The target was a transferrin-binding protein B C-lobe/N-lobe beta barrel domain-containing protein from Yoonia.

Target sequence: MRNFVTGVAALALLGACATPNPPTVTSRAVDRAFDGALEIANLPIAQVDDLPTGTVTYDGQIGADVEGDQLGSVLADMTMIVGFASNDIKGDVTNINLIDQNGDPDQRFDGTLLISGIESNGNLDAGASGLISGVDGSGRAVESDLNLDLEGTVRNGMRDGDSVYGSVTGEARGDLDLTFDGVFFGNN

Starting nanobody, numbered sequentially rather than by an antibody scheme: QVQLVETGGGLVQPGGSLRLSCTASGFTVNKPLIHWVRQAPGKGLEWLSSISRRGGSTSYADSVKGRFTISRDNAKNTLYLQMNSLQPDDTAVYFCARIWMIKDRFILIYWGQGTQVTVSS

The two are predicted to dock like this:
């Protein structure tokens, strides 16, 4: 009886590969994110007199194209907390999903980005940063330091100052070197 | 402030060629990818082409593949679109833009005023 050393080595190689987290969004959720972003992008910019006077929490998403060591897009959840009296921005970015070039959800990265920034007269200028980890195209576990710049405005939806919309740029550095270009949007 | 300025449009006959230019200024630390899009009369926006940050990879919509060529001159901060074999259906306002795009859906983040291209005999 011949010993199949190749079979044992193949099993050992399979056991050494990292397993990506399954995505938490569907293709329909991607379509809804585009619809939501477009709706808010078309809202009028809030005038200074129409801005909230206290603290408002905006829940929404970041959608951005990805280039570099990974291609495709990301779709993530965003909570942005704006203090209009204190002129500060806080919050987080969670549930970061990679979307492949066919528009199909691929994996969820681990990690949370922390938002910090400044509000001035309805203009929003913030950063979001943190470590993310996932699995690359060869099945290797990867970790990168993600830094995003968020620049946008408060918008008037059904109520004055109830929405936010803006641009996202940024990069990841580490095991993956990436660039990001996209939007953030949210509602109260 | 980011600014995108398109030039090079005009009137050409079917089968003709034009070269569009897009000059960018006021970029942030993370320079975004710039795309070509167009809007034909009475129609929505159509994505046309992009070039990777380093210029080594290009992408085209099926409607223009083989006829249009994107290029970039980083020293001039300028993007080009060489358009050959133009047909009346190519009549549109052409924009360079920052976008968010998945598959065939996209949203303009920032764009210029555009340049008119008219293909008519």
């Amino acid at each position: 009886m011949r010993n199949f050393v190749t079979g044992v080595a193949a099993l050992a190689l399979l056991g050494a590969c990292a397993t990506p987290n399954p995505p938490t969004v569907t293709s329909r959720a991607v379509d809804r994110a585009f619809d939501g972003a477009l709706e808010i992008a078309n809202l009028p910019i809030a005038q200074v007199d129409d801005l909230p006077t206290g603290t408002v929490t905006y829940d929404g998403q970041i959608g951005a194209d990805v280039e570099g060591d990974q291609l495709g897009s990301v779709l993530a959840d965003m909570t942005m907390i704006v203090g209009f009296a204190s002129n500060d921005i806080k919050g987080d970015v969670t549930n970061i999903n990679l979307i492949d070039q066919n528009g199909d959800p691929d994996q969820r990265f681990d990690g949370t980005l922390l938002i910090s920034g400044i509000e001035s007269n309805g203009n929003l200028d913030a950063g979001a940063s943190g470590l993310i980890s996932g699995v690359d195209g060869s099945g290797r576990a990867v970790e990168s330091d993600l830094n995003l710049d968020l620049e946008g405005t408060v918008r008037n939806g059904m109520r004055d100052g109830d929405s936010v919309y803006g641009s996202v740029t940024g990069e990841a550095r580490g095991d993956l070197d990436l660039t990001f270009d996209g939007v953030f949007f949210g509602n109260n | 402030q980011v600014q995108l300025v398109e030039t090079g449009g005009g009137l050409v006959q079917p089968g003709g060629s034009l070269r569009l230019s897009c000059t960018a200024s006021g970029f942030t630390v993370n320079k975004p990818l710039i795309h070509w899009v167009r809007q034909a009369p009475g129609k929505g926006l159509e994505w046309l082409s992009s070039i990777s940050r380093r210029g080594g990879s290009t992408s085209y919509a099926d409607s223009v593949k083989g006829r249009f060529t994107i290029s970039r001159d980083n020293a001039k901060n300028t993007l080009y679109l060489q358009m050959n074999s133009l047909q009346p259906d190519d009549t549109a306002v052409y924009f360079c833009a920052r976008i968010w795009m998945i598959k065939d859906r996209f949203i303009l983040i920032y764009w210029g005023q555009g340049t008119q291209v008219t293909v008519s005999s």

Every structure and binding outcome here came from prediction, not measurement.

## Round 1: L33F/I34M

In the binder's CDR1, L33 only grazed target E67 and D181, and I34 made no lasting contact. For the L33F/I34M variant, the predicted strength of binding grew, and it became the parent sequence.

F33 lightly touched target D65, V66, E67 and D181, while M34 stayed out of contact. Binder K31 and P32 gained packing against target T169 and F180, respectively. The loop may have settled better, though neither edit could be credited alone.

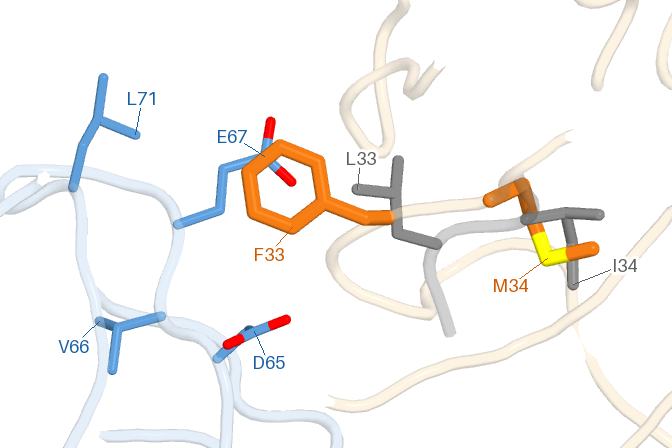
L33F/I34M near target D65, V66, E67 and L71, with old side chains gray, new ones orange and target residues blue. These views use one predicted model apiece and draw its polar contacts as dashes; only those that persist from model to model count as bonds in the text.

## Round 2: S52T/G55L

In CDR2, S52 brushed target E67, and G55 had no stable partner. The binder bearing S52T/G55L was predicted to stick less well than the parent sequence and was dropped.

T52 hydrogen-bonded to E67, which L55 only skimmed. Binder F33 gained contacts, but P32 lost target F180 and D181, and binder I109 also lost D181. These losses may have outweighed the gains.

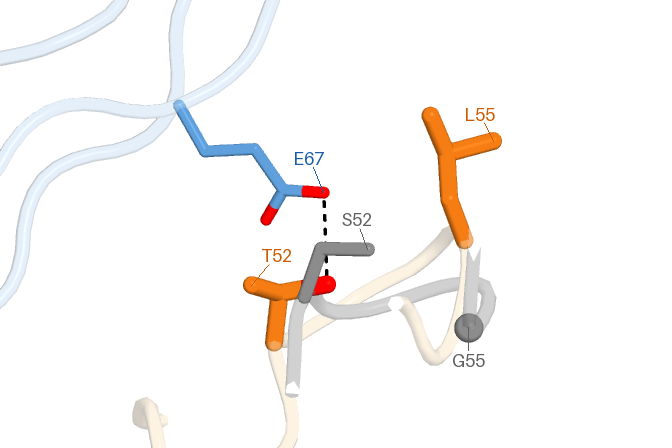
S52T/G55L beside target E67.

## Round 3: K31S

CDR1 residue K31 rested against target T169. With K31S, the binder was expected to bind more tightly, and the edit was kept.

S31 hydrogen-bonded to target D181, suggesting that a short hydroxyl side chain suited this spot. Binder R53 also gained a salt bridge to target E67, and binder R105 a hydrogen bond to the backbone of target D31.

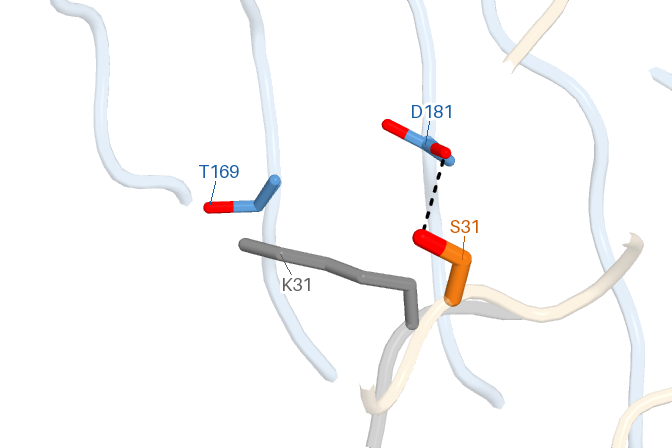
K31S with target T169 and D181.

## Round 4: P32V/R53A

Binder P32 lay against target E67, T179, F180 and D181, while R53 in CDR2 held E67 by a salt bridge and a backbone hydrogen bond. Given P32V/R53A, the binder was predicted to bind worse, so the parent sequence stood.

V32 packed only against D181. A53 kept the backbone bond but could not form the salt bridge, and binder S31 lost its hydrogen bond. Either edit could have been responsible.

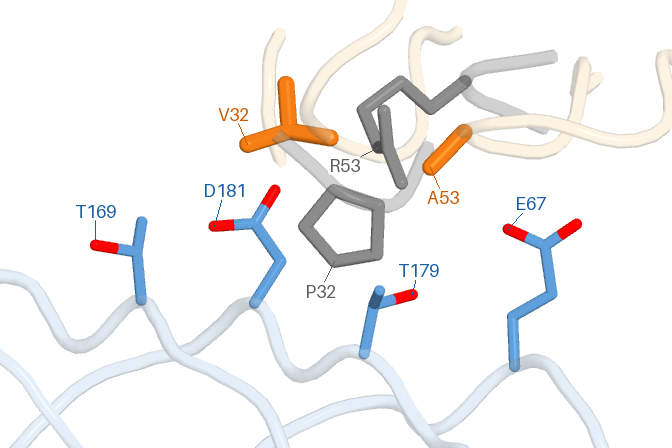
P32V/R53A near target E67, T169, T179 and D181, with the old binder laid onto the new pose.

## Round 5: P32E/I109G

Binder P32 sat on the target's strands, as did I109 in CDR3, which touched target D181 and G182. The binder with P32E/I109G was expected to bind far less avidly than the parent sequence and was discarded.

E32 hydrogen-bonded to target T179, but binder S52 and R53 lost contacts with target E67, and G109 scarcely reached the surface. Adding a carboxylate beside acidic residues and removing a hydrophobic side chain were both plausible costs.

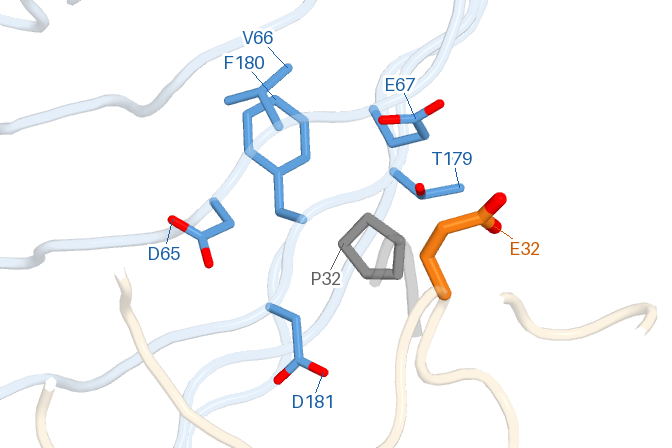
P32E among target E67, T179, F180 and D181.

## Round 6: S31Y/P32W

Binder S31 and P32 both engaged target D181, by hydrogen bonding and packing respectively. For the S31Y/P32W variant, computed binding strength shrank, and neither edit was retained.

Y31 lost the hydrogen bond and merely grazed target T179. W32 leaned on target T169 and D181, giving up E67, T179 and F180. Large aromatics probably fitted this stretch less well than compact residues.

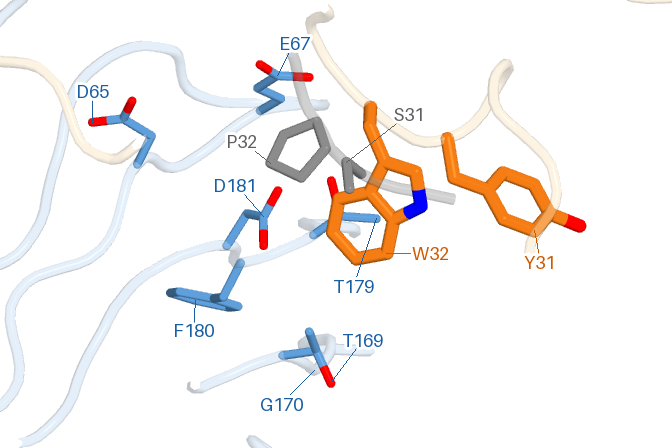
S31Y/P32W near target T169, T179, F180 and D181.

## Round 7: W100N

W100 in CDR3 spanned the target's helix, at A33 and F34, and its strands, at G63, A64, L75 and V183. The binder bearing W100N was predicted to stick far worse than the parent sequence, so tryptophan stayed.

The variant could not be placed reliably on the target. Small, polar asparagine presumably could not fill the hydrophobic space that the indole had occupied.

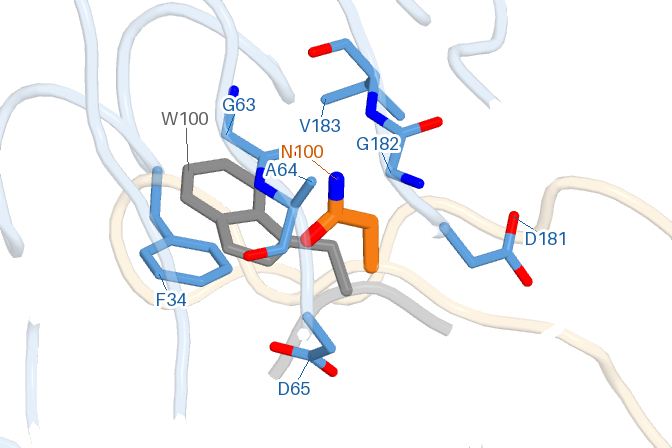
W100N laid onto the earlier design's pose, near target F34, G63, A64 and V183.

## Round 8: R105T/I109L

In CDR3, R105 formed salt bridges with target D31 and D35 and rested on F34, while binder I109 met target D181 and G182. With R105T/I109L, the binder was expected to bind much less tightly, and the pair was rejected.

No dependable model of the complex emerged. Losing the charge pairing with the helix was a likely cause, although leucine's different branching may also have mattered.

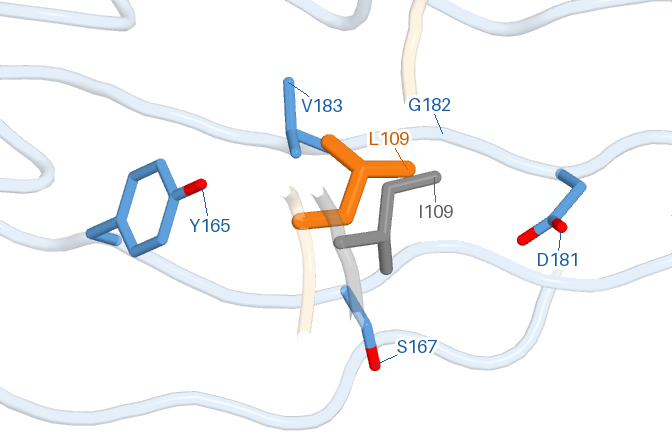
I109L near target S167, D181, G182 and V183.

## Round 9: I99V/I107F

Also in CDR3, I99 skimmed target D65 and D181, and I107 nestled among target F34, A37, L38, Y165 and V183. Given I99V/I107F, the binder was predicted to bind far worse, leaving the parent sequence unchanged.

F107 kept those contacts and added target A41, while V99 brushed only D65. However, binder S31 lost its bond to D181, and binder P32 and R53 lost contacts with target E67. The larger ring may have shifted the binder, but its effect was not isolated.

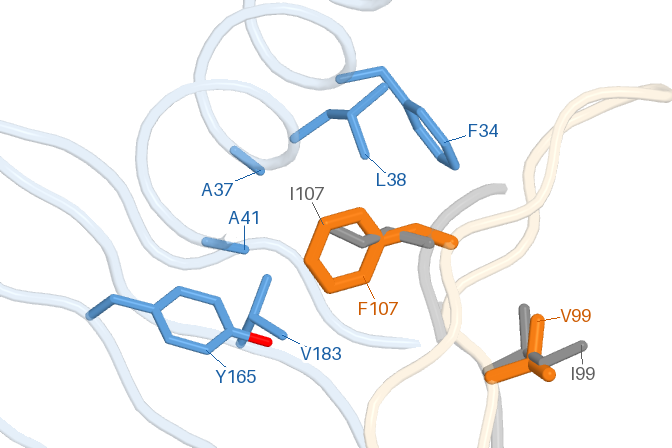
I99V/I107F with target F34, A37, L38, A41, Y165 and V183.

## Round 10: V29I

V29 in CDR1 had no persistent contact with the target. The binder with V29I was expected to bind about as avidly as the parent sequence, which was retained.

I29 likewise found no partner, so the extra carbon apparently mattered little.

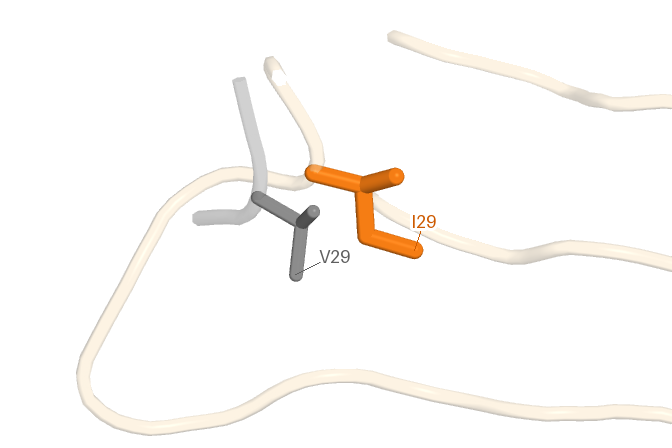
V29I, with no target residue close enough to draw.

## Round 11: P32Y/I107L

Binder P32 covered target E67 and T179 through D181, and binder I107 bridged the helix and strands. For the P32Y/I107L variant, predicted binding strength fell, and the edits were set aside.

Y32 packed against only target T169 and D181, as tryptophan had. L107 kept the helix contacts but lost target Y165 and V183. Binder S31 and R53 also lost hydrogen bonds. A poorer fit at either edited site could have contributed.

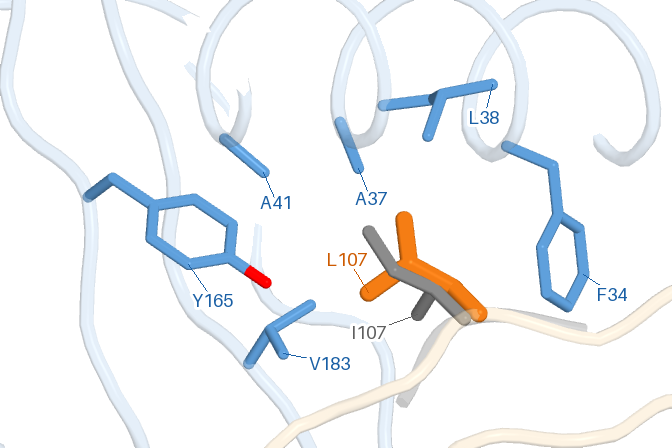
I107L near target F34, A37, L38, Y165 and V183.

## Round 12: I102Y/K103A

In CDR3, I102 touched target V30, F34, S73, I99 and G103, and K103 lay along target N102 and G103. The binder bearing I102Y/K103A was predicted to stick worse than the parent sequence and was not kept.

Y102 hydrogen-bonded to target S27 and the G103 backbone but left target S73 and I99. A103 made no lasting contact, and binder W100 lost target L75. The new polar bonds seemingly did not repay the lost packing.

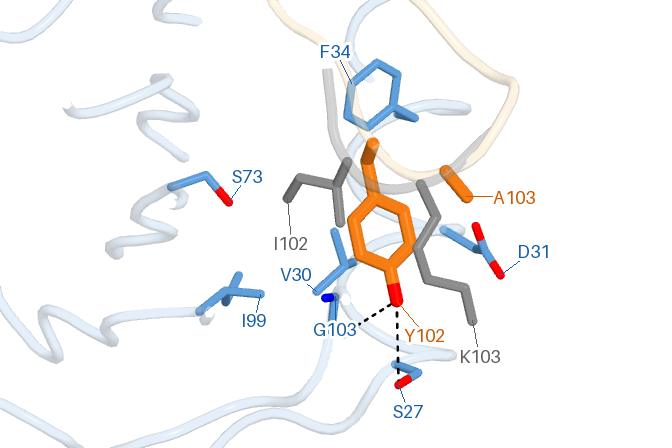
I102Y/K103A with target S27, V30, F34, S73, I99 and G103.

## Round 13: F106R

F106 in CDR3 made only glancing contact with target F34. With F106R, the binder was expected to bind far less tightly, so phenylalanine remained.

The variant had no reliable bound structure, and so slight a contact did not explain the loss. F106 may have supported the shape of CDR3.

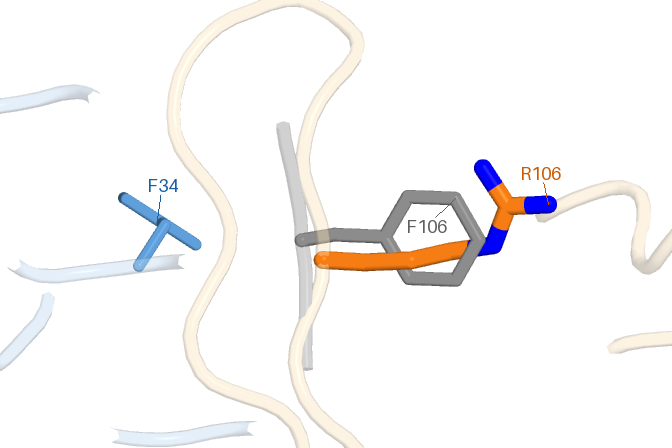
F106R beside target F34.

## Round 14: S52T/G55Y

Binder S52 by now hydrogen-bonded to and packed against target E67, while G55 still lacked a partner. Given S52T/G55Y, the binder was predicted to bind better, and it became the parent sequence.

T52 preserved serine's contacts. Y55 made a backbone hydrogen bond to E67 and rested on target G68. Binder F33 gained packing with target V66 and L71, although binder P32 left E67 and R53 lost its salt bridge. Since S52T had also appeared in round 2, tyrosine seemed the likelier source of the gain, but that earlier variant also lacked K31S.

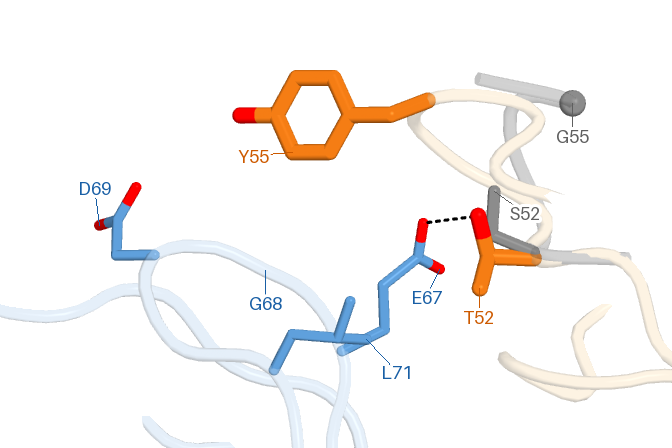
S52T/G55Y along target E67, G68, D69 and L71.

## Round 15: R98H/R105L

Both CDR3 arginines formed salt bridges, R98 with target D181 and R105 with target D31 and D35. The binder with R98H/R105L was expected to bind far less avidly than the parent sequence and was rejected.

H98 hydrogen-bonded to D181, and L105 still touched target F34, but the salt bridges vanished. Binder R53 and R54 also lost backbone bonds to target E67. As in round 8, removing positive charge opposite aspartates was the probable cost.

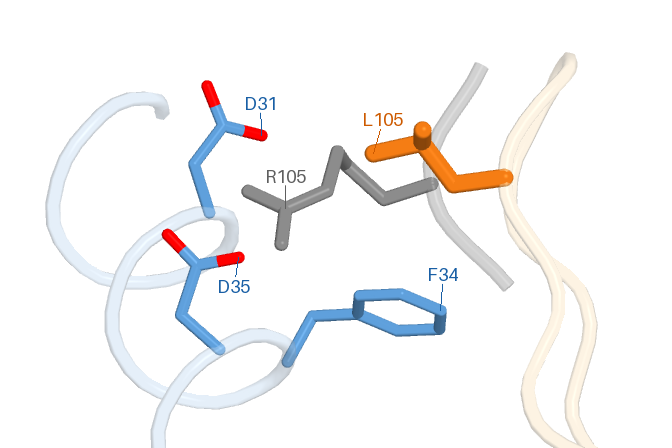
R105L facing target D31, F34 and D35.

## What the target wanted

The best design carried K31S/L33F/I34M/S52T/G55Y. Its interface was modelled with confidence, and it was predicted to bind far better than the starting nanobody.

Final sequence: QVQLVETGGGLVQPGGSLRLSCTASGFTVNSPFMHWVRQAPGKGLEWLSSITRRYGSTSYADSVKGRFTISRDNAKNTLYLQMNSLQPDDTAVYFCARIWMIKDRFILIYWGQGTQVTVSS

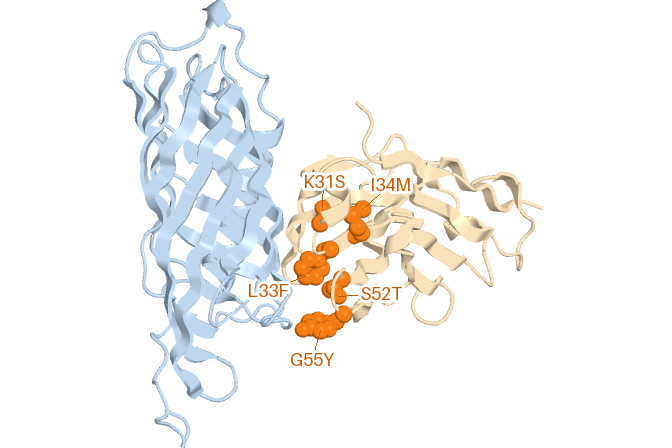
The final complex, with the target pale blue, the binder pale orange and changed side chains as orange spheres.

The predictions favored a hydrophobic CDR3 core, with W100, I102 and I107 around target F34 and I109 on the strands. They also favored arginines at binder 98 and 105, facing target D181 and the D31/D35 pair, respectively. In CDR1 they preferred compact S31 and P32, followed by F33 and M34. In CDR2 they preferred T52 with Y55, where the loop's backbone hydrogen-bonded to target E67.

They disfavored a small polar residue at binder 100 and arginine at 106, each shown by a single edit. Paired edits argued, less certainly, against replacing P32, reshaping the interface isoleucines or removing the CDR3 salt bridges, even when new contacts appeared in exchange.